Designing a minibinder against a bacterial GrpB family protein

Target sequence: MSRRVVLVDYDPQWPLEYAAERQRLLAAIGPWLVAIEHIGSTSVPGLAAKPIIDIMAAVAQLSHATSCIEPLRALGYEYLPEVERFIPERRYFRKLHGEEHTHHLHMVEYNSPFWQRHLLFRDYLRAHPATAQEYARLKRALAVRFPNDVAAYTDAKTAFIRGIEAQAAHWSAQGRPAPVDDA

Starting binder sequence: QTLEDLANVENLEDLLELAEKLLPEDKEEVREAFKKAIEVEIDSDFDFESIKERFRKELKKLR

Modelled complex:
């Protein structure tokens, strides 16, 4: 895929943009929400990212997503049902300003594997700033190396992401101890 | 052969190329849905192995 890689330094406005959107989502679809979380790289302080706010909304049953389609459309979210064929555990919506994506909404069942995986990844990086900075350095280097090849950029990150997930799983199994203070 | 070829795919471009070969020509909407699903995952810190496994499951349904 020959698309431009977009990567910017961490913006401390990202948590505020999430909080503002969270209030709009609660007003529009709150009756269906069990939980709502800021996820992805914009949810980790200090982590360079594509400037799109990833939001994970938990429902009790995925069938409830049907009731959310029109209220979300009124907020500017486009529903992409075709992607469910390949990821049936998620309902996906995206919000644009003009042609720019500003928010991605991942609607999943509460406590599903999708929910648990993305929160664990976020929580690990929040608790391990050195690892988050290492990931940021990798992303910056890869964006320089593959400035117009987002597929190569994504492929090159995969081993590091899976390494983080393995470390996070181990950390969680140990009760999420605080990082050791000798590094 | 085709399932074996899928197991050996190591990057997104080769997976897209293999999908062009394996999906029936009259299933253009499935091909576009797969491309869109990959684009969503590229934007989301998802990994390549999850995408590959989902494609394998969909292929089995189509035949």
């Amino acid at each position: 895929m020959s698309r431009r890689v977009v990567l910017v330094d961490y913006d401390p406005q990202w948590p505020l943009e999430y909080a503002a959107e969270r209030q709009r989502l609660l007003a529009a679809i709150g009756p269906w929400l069990v939980a709502i979380e800021h996820i992805g790289s914009t949810s980790v302080p200090g982590l360079a990212a594509k400037p799109i706010i990833d939001i994970m909304a938990a429902v009790a049953q995925l069938s409830h997503a049907t009731s959310c389609i029109e209220p979300l459309r009124a907020l500017g979210y486009e529903y992409l049902p075709e992607v469910e064929r390949f990821i049936p555990e998620r309902r996906y919506f995206r919000k644009l300003h003009g042609e720019e994506h500003t928010h991605h909404l991942h609607m999943v069942e509460y406590n599903s594997p999708f929910w648990q995986r993305h929160l664990l990844f976020r929580d690990y990086l929040r608790a391990h700033p050195a690892t988050a900075q290492e990931y940021a350095r990798l992303k910056r280097a890869l964006a320089v190396r593959f400035p117009n090849d987002v597929a190569a950029y994504t492929d090159a990150k995969t081993a590091f992401i899976r390494g983080i997930e393995a470390q996070a799983a181990h950390w969680s199994a140990q009760g999420r101890p605080a990082p050791v203070d000798d590094a | 052969q085709t399932l074996e070829d899928l197991a050996n795919v190591e990057n997104l471009e080769d997976l897209l190329e293999l999908a062009e070969k394996l999906l029936p020509e009259d299933k253009e909407e499935v091909r576009e849905a797969f491309k869109k699903a990959i684009e969503v995952e590229i934007d989301s810190d998802f990994d390549f192995e999850s995408i590959k496994e989902r494609f394998r499951k969909e292929l089995k349904k189509l035949r």

All structures and outcomes here come from computer prediction rather than measurement, and real binding may differ.

1. What happens when the starting binder, the first parent, takes L16G and K36V? L16 rests on the target's M1, while K36 forms a salt bridge with target E82, touches L80 and V83, and lies near the like-charged R94. Result: The pair is predicted to be harmless, and the parent stays. G16 makes no lasting contact and V36 still touches target E82, so the salt bridge seems dispensable.

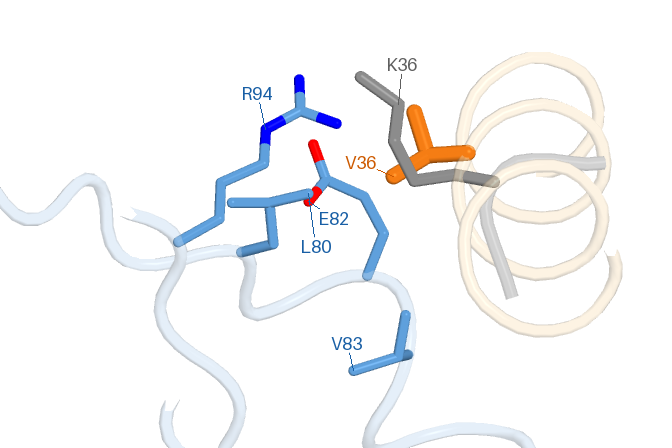
K36V beside target L80, E82, V83 and R94, with the old side chain gray, the new one orange and target residues blue. In every panel, a dashed line is a polar contact in that particular model; the discussion ignores those that don't recur across predictions.

2. How do I38R, F55L and E58K fare? I38 touches the target's M1, F55 grazes its F86, and E58 lies against its R85 and F86. Result: A far weaker binder is expected, with no reliable binding position. Lysine may be repelled by target R85, though the other mutations could share the blame.

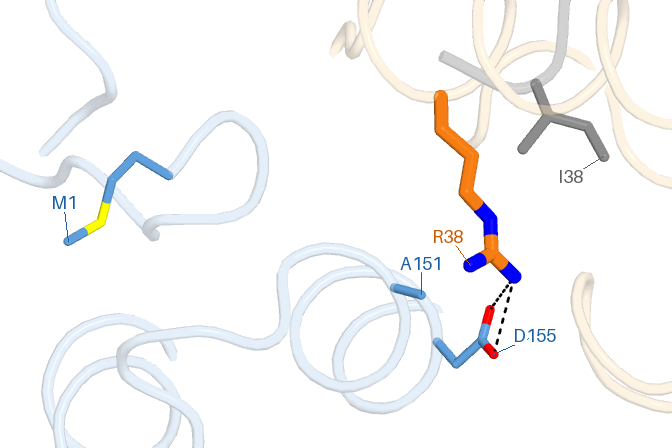
I38R with target M1, A151 and D155.

3. What about V30Y, F34I and D43Y? V30 contacts the target's R85 and F34 its F86. D43 forms salt bridges with target R3 and K50 and touches H104. Result: The set is predicted to be harmful, and its placement is uncertain. Removing an acid from between basic target residues is one plausible cost, and disturbing the fit around R85 and F86 is another.

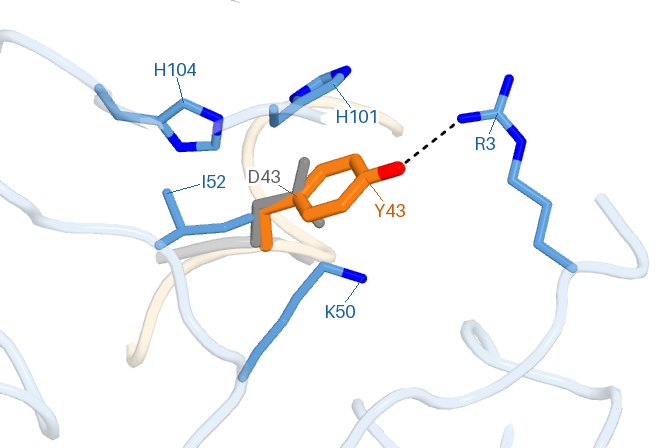
D43Y with target R3, K50, I52, H101 and H104.

4. What follows from L12M, E49R and R54Y? L12 nestles against target A151, T154 and D155, with a backbone hydrogen bond to D155. E49 brushes target R162, and R54 touches target F86 and pairs with E89. Result: The binder shifts, but little change in binding is predicted, so the parent stays. M12 keeps only the backbone bond, and Y54 lies on target R85 and F86. R49 pairs with target E165 but approaches R117 and R162, so attraction and repulsion may cancel.

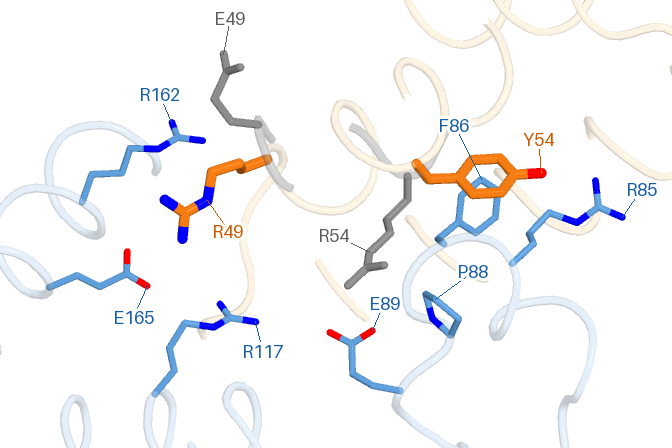
R54Y and E49R with target R85, F86, P88, E89, R117, R162 and E165.

5. How does the binder respond to E39D, D45Q and R54N? E39 touches the target's M1. D45 hydrogen-bonds to target S41 and Y135 and pairs with K157, while R54 meets target F86 and E89. Result: This variant is expected to be a far stronger binder and becomes the parent. D39 forms a salt bridge with target R3. Q45 lies against target R117, H118, F121 and I161, hydrogen-bonding to R117 and E165. N54 bonds to the backbone of target F86 and touches P88. Neutral amides may suit these partly nonpolar sites, but no mutation can be credited alone.

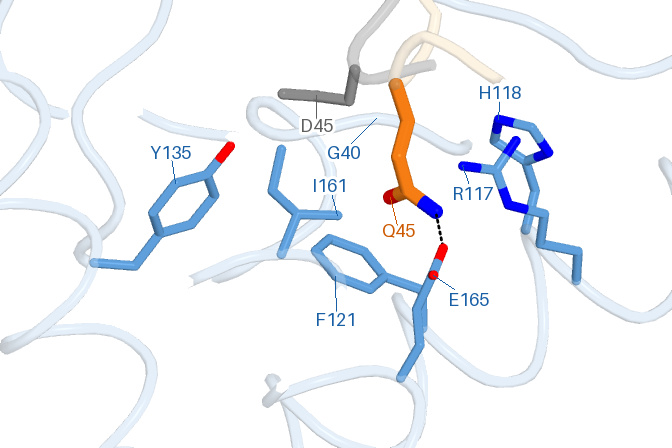
D45Q with target G40, R117, H118, F121, Y135, I161 and E165.

6. What do N11F, I42R and E58P do? N11 skims the target's D155, I42 sits on its V150, and E58 touches its F86 and now pairs with R85. Result: They are predicted to be very harmful, leaving no dependable placement. Arginine puts a charge on a hydrophobic contact, while proline removes a salt bridge and may distort its helix.

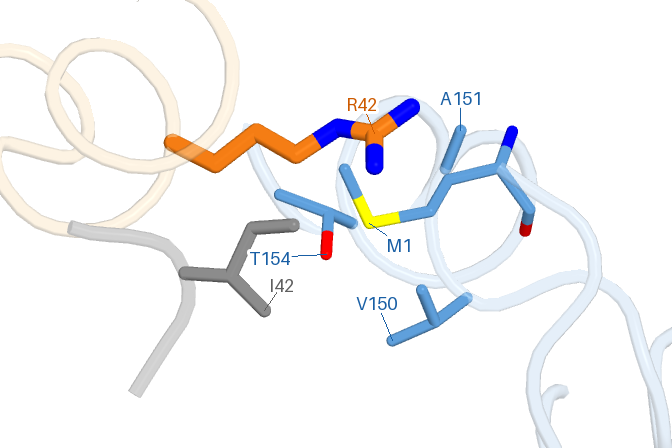
I42R with target M1, V150, A151 and T154.

7. Where do E13K, K36L and F55L lead? E13 touches target A151 and A152 and bonds through its backbone to D155, but its charge lies near the acidic D149 and D155. K36 pairs with target E82, and F55 rests on target F86. Result: A stronger binder is expected, and all three mutations carry forward. K13 keeps the backbone bond, and the leucines maintain contact with target E82 and F86. Relief of charge repulsion is a likely contributor, as K13 gains no salt bridge.

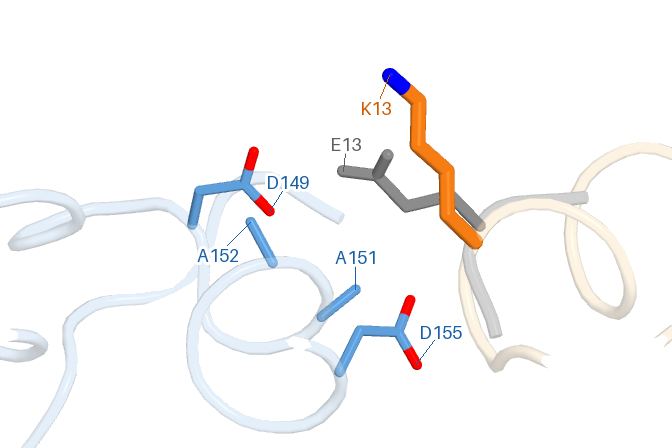
E13K with target D149, A151, A152 and D155.

8. What is the effect of A33V, D47N and L55K? A33 fits against the target's E82, R85 and F86. D47 touches target I87 and pairs with R90, and L55 lies on target F86. Result: The prediction is a much weaker binder with no settled position. Valine may crowd a tight spot, asparagine cannot form the salt bridge, and lysine brings charge to an aromatic contact.

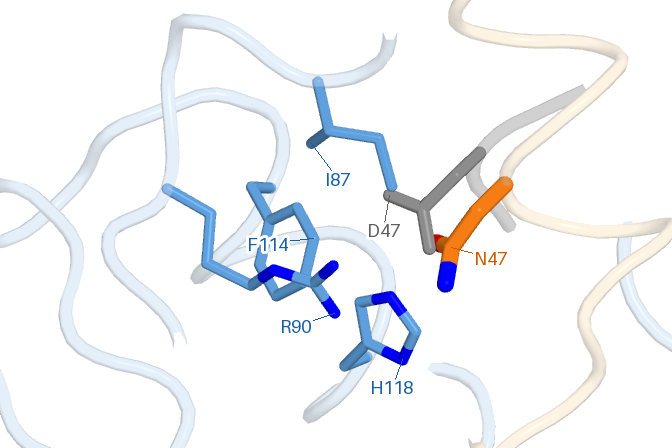
D47N with target I87, R90, F114 and H118.

9. What if the binder takes Q45K and N54E? In this parent, Q45 touches the target's I161, and N54 lies on target F86 and P88, hydrogen-bonding to the F86 backbone. Result: The pair is predicted to be harmful. Both new residues keep the packing, but E54 lacks the hydrogen bond, probably because glutamate has no side-chain donor. Binder D47 also loses target I87 and R90.

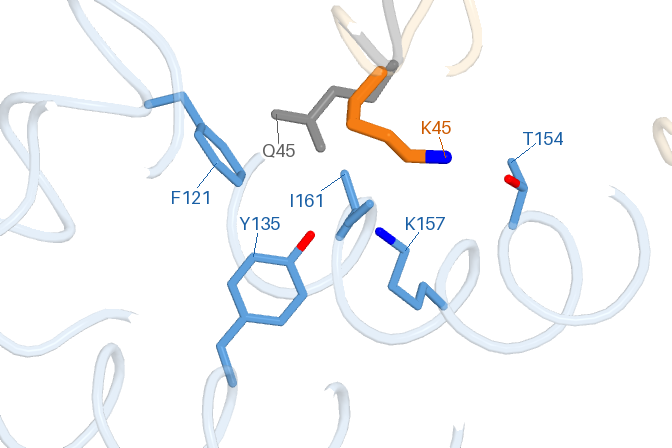
Q45K with target F121, Y135, T154, K157 and I161.

10. How do E29G and I42V affect binding? E29 only brushes the target's R85, and I42 contacts its V150. Result: This variant is expected to bind far more weakly. The binder shifts, with V42 moving to target I39, D54, H106 and H118, and G29 making a backbone bond to target R85. Valine may be too short to hold the original contact, or glycine may loosen the helix.

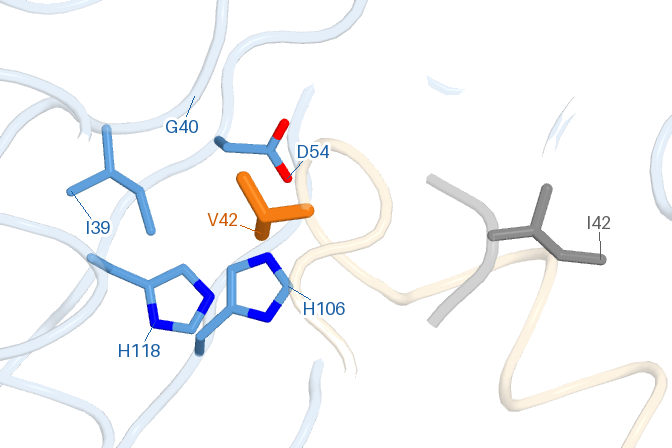
I42V with target I39, G40, D54, H106 and H118, the old binder overlaid on the new pose.

11. What comes of A33T, F34I and I42F? A33 meets the target's E82, R85 and F86, F34 its F86, and I42 its V150. Result: Together they are predicted to be very harmful. In a shifted arrangement, F42 reaches target V5, K50 and Y153. T33 and I34 still touch target F86, but binder V30 loses both R85 and F86. Position 42 may need isoleucine's particular shape, although it has never changed alone.

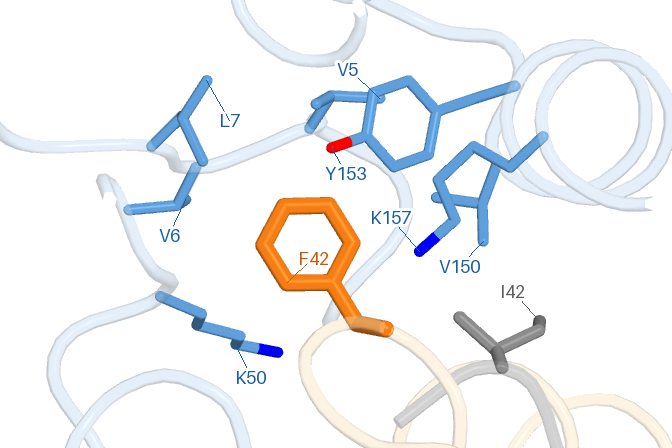
I42F with target V5, V6, L7, K50, V150, Y153 and K157.

12. How does a variant with L12H, S50D and E58D compare? L12 touches target T154 and bonds through its backbone to D155. S50 hydrogen-bonds to target E89 and the F86 backbone, and E58 touches F86 and pairs with R85. Result: A much weaker binder is expected. As the binder moves, H12 adds a hydrogen bond to target D155 and D50 pairs with target R117, but the shorter D58 scarcely reaches R85. The new bonds apparently cannot replace the hold around target R85 and F86.

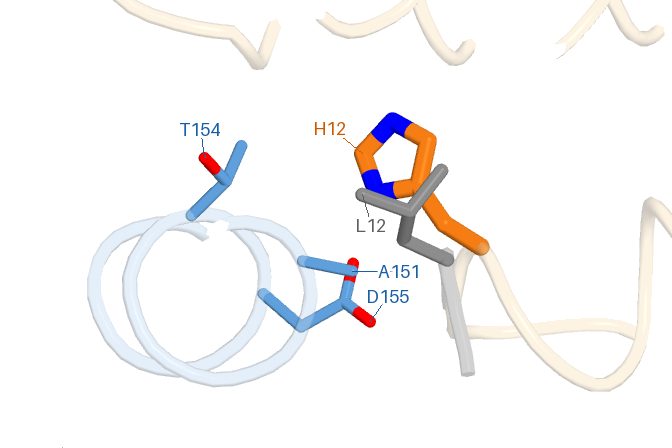
L12H with target A151, T154 and D155.

13. What about L12R, F34Y and V40A? L12 sits by the target's T154 and D155, F34 on its F86, and V40 among its V83, I87 and Y92. Result: Considerable harm is predicted. The binder shifts, R12 forms a salt bridge with target D155, and Y34 stays on F86. A40 keeps target Y92 and bonds through its backbone to R90, but loses V83 and I87, suggesting that alanine underfills this hydrophobic patch.

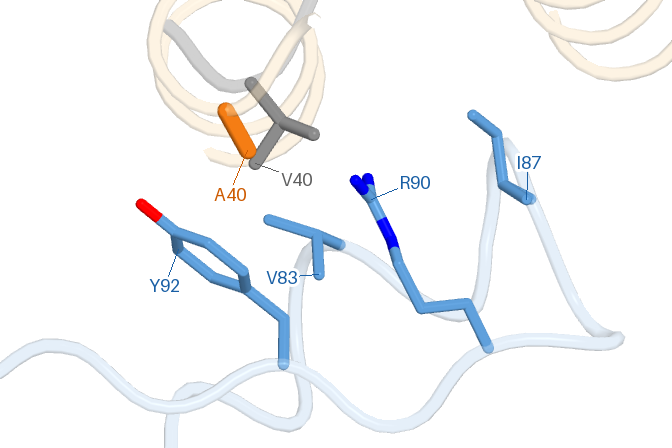
V40A with target V83, I87, R90 and Y92.

14. What happens with N11F, E29T and N54D? N11 touches the target's D155, E29 grazes its R85, and N54 lies on its F86 and P88, bonded to the F86 backbone. Result: The variant is expected to be a far weaker binder, and its position is unresolved. Aspartate, like glutamate, lacks asparagine's donor group. N11F was also in variant 6, so it may contribute.

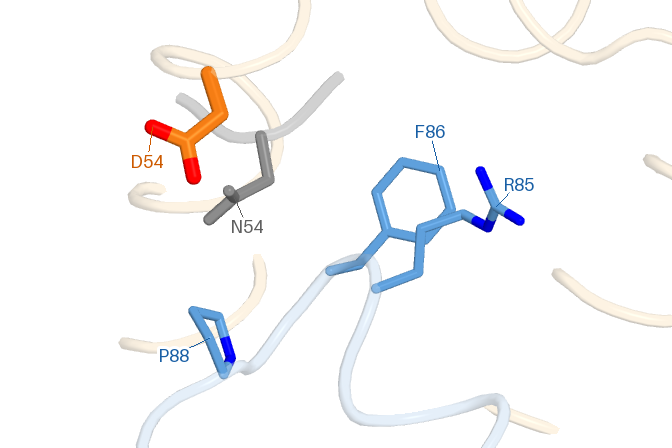
N54D with target R85, F86 and P88, the variant overlaid on the parent's pose.

15. What do A37S, S50M and E58K bring? A37 lies against the target's F86 and I87, S50 bonds to its F86 and E89, and E58 touches F86 and pairs with R85. Result: These mutations are predicted to be very harmful. The binder moves, S37 makes only glancing contact, and M50 trades the hydrogen bonds for packing on target I87 and F114. K58 bonds to the backbone of target R85 but has no salt bridge. Each change plausibly loosens the fit around target F86.

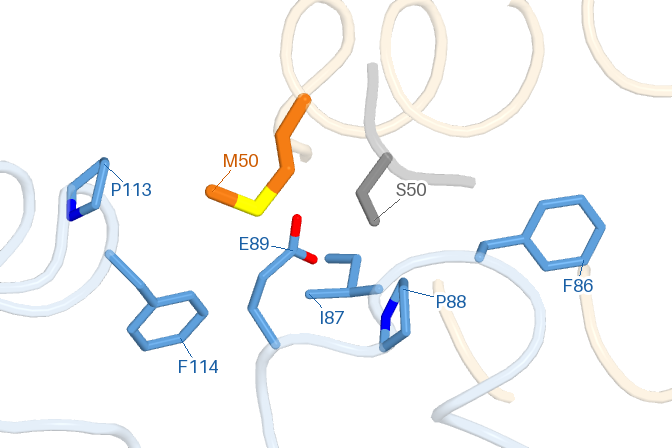
S50M with target F86, I87, P88, E89, P113 and F114.

16. How do V30L and E41Y fare? V30 touches the target's R85 and F86, while E41 has no lasting partner. Result: The pair is predicted to be helpful, and both mutations are kept. L30 holds the same contacts, Y41 reaches target T154, and binder D47 gains target F114. Slightly fuller packing at position 30, the new aromatic contact, or both may explain the gain.

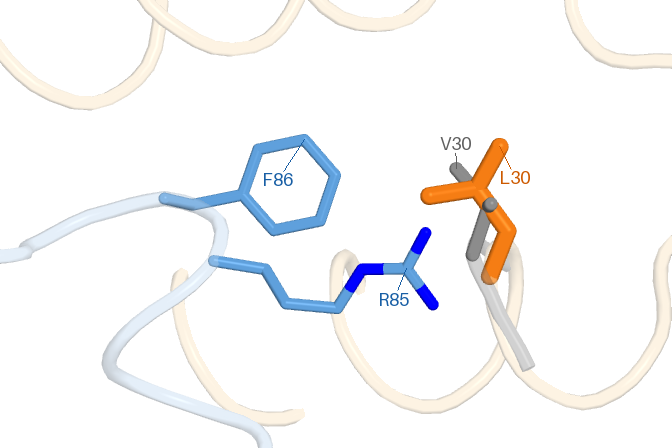
V30L with target R85 and F86.

Variant 16 is the best design overall and is expected to bind far more strongly than the starting one. It carries E13K, V30L, K36L, E39D, E41Y, D45Q, R54N and F55L.

Final binder sequence: QTLEDLANVENLKDLLELAEKLLPEDKEELREAFKLAIDVYIDSQFDFESIKENLRKELKKLR

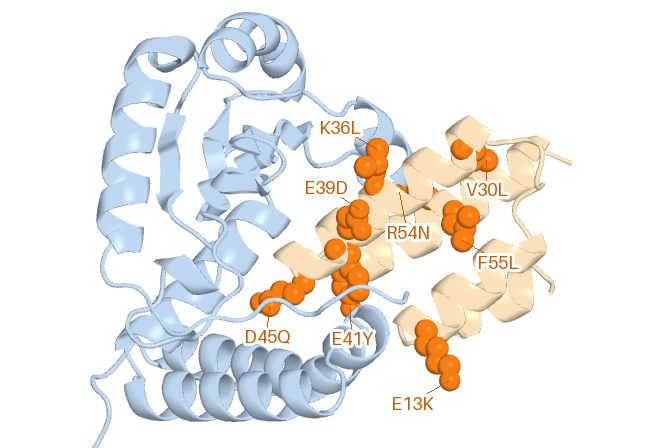
The final complex, with the target pale blue, the binder pale orange and side chains that differ from the start as orange spheres.

What does this target want from a binder? The predictions favor a close fit around target F86 and its neighbors R85 and I87. The binder supplies hydrophobic L30, F34, I51 and L55, small A33 and A37, and the hydrogen-bond donors S50 and N54. Beyond this center, binder V40 fills the patch at target V83, I87 and Y92, I42 covers V150, L12 and Y41 meet T154, and F46 lies among F114, R117, H118 and F121.

The predictions also favor acids facing the target's basic residues: binder D39 with R3, D43 with K50, D47 with R90, and E58 with R85. Neutral glutamine suits binder position 45, and lysine at position 13 avoids placing an acid beside target D149 and D155.

Changes to avoid include acids at binder positions 50 and 54, larger residues at 33, alanine at 40, and replacing F34, I42 or E58. These mutations always came with others, so each warning is an inference. Across the variants, new salt bridges elsewhere are not predicted to make up for a loosened grip around target F86.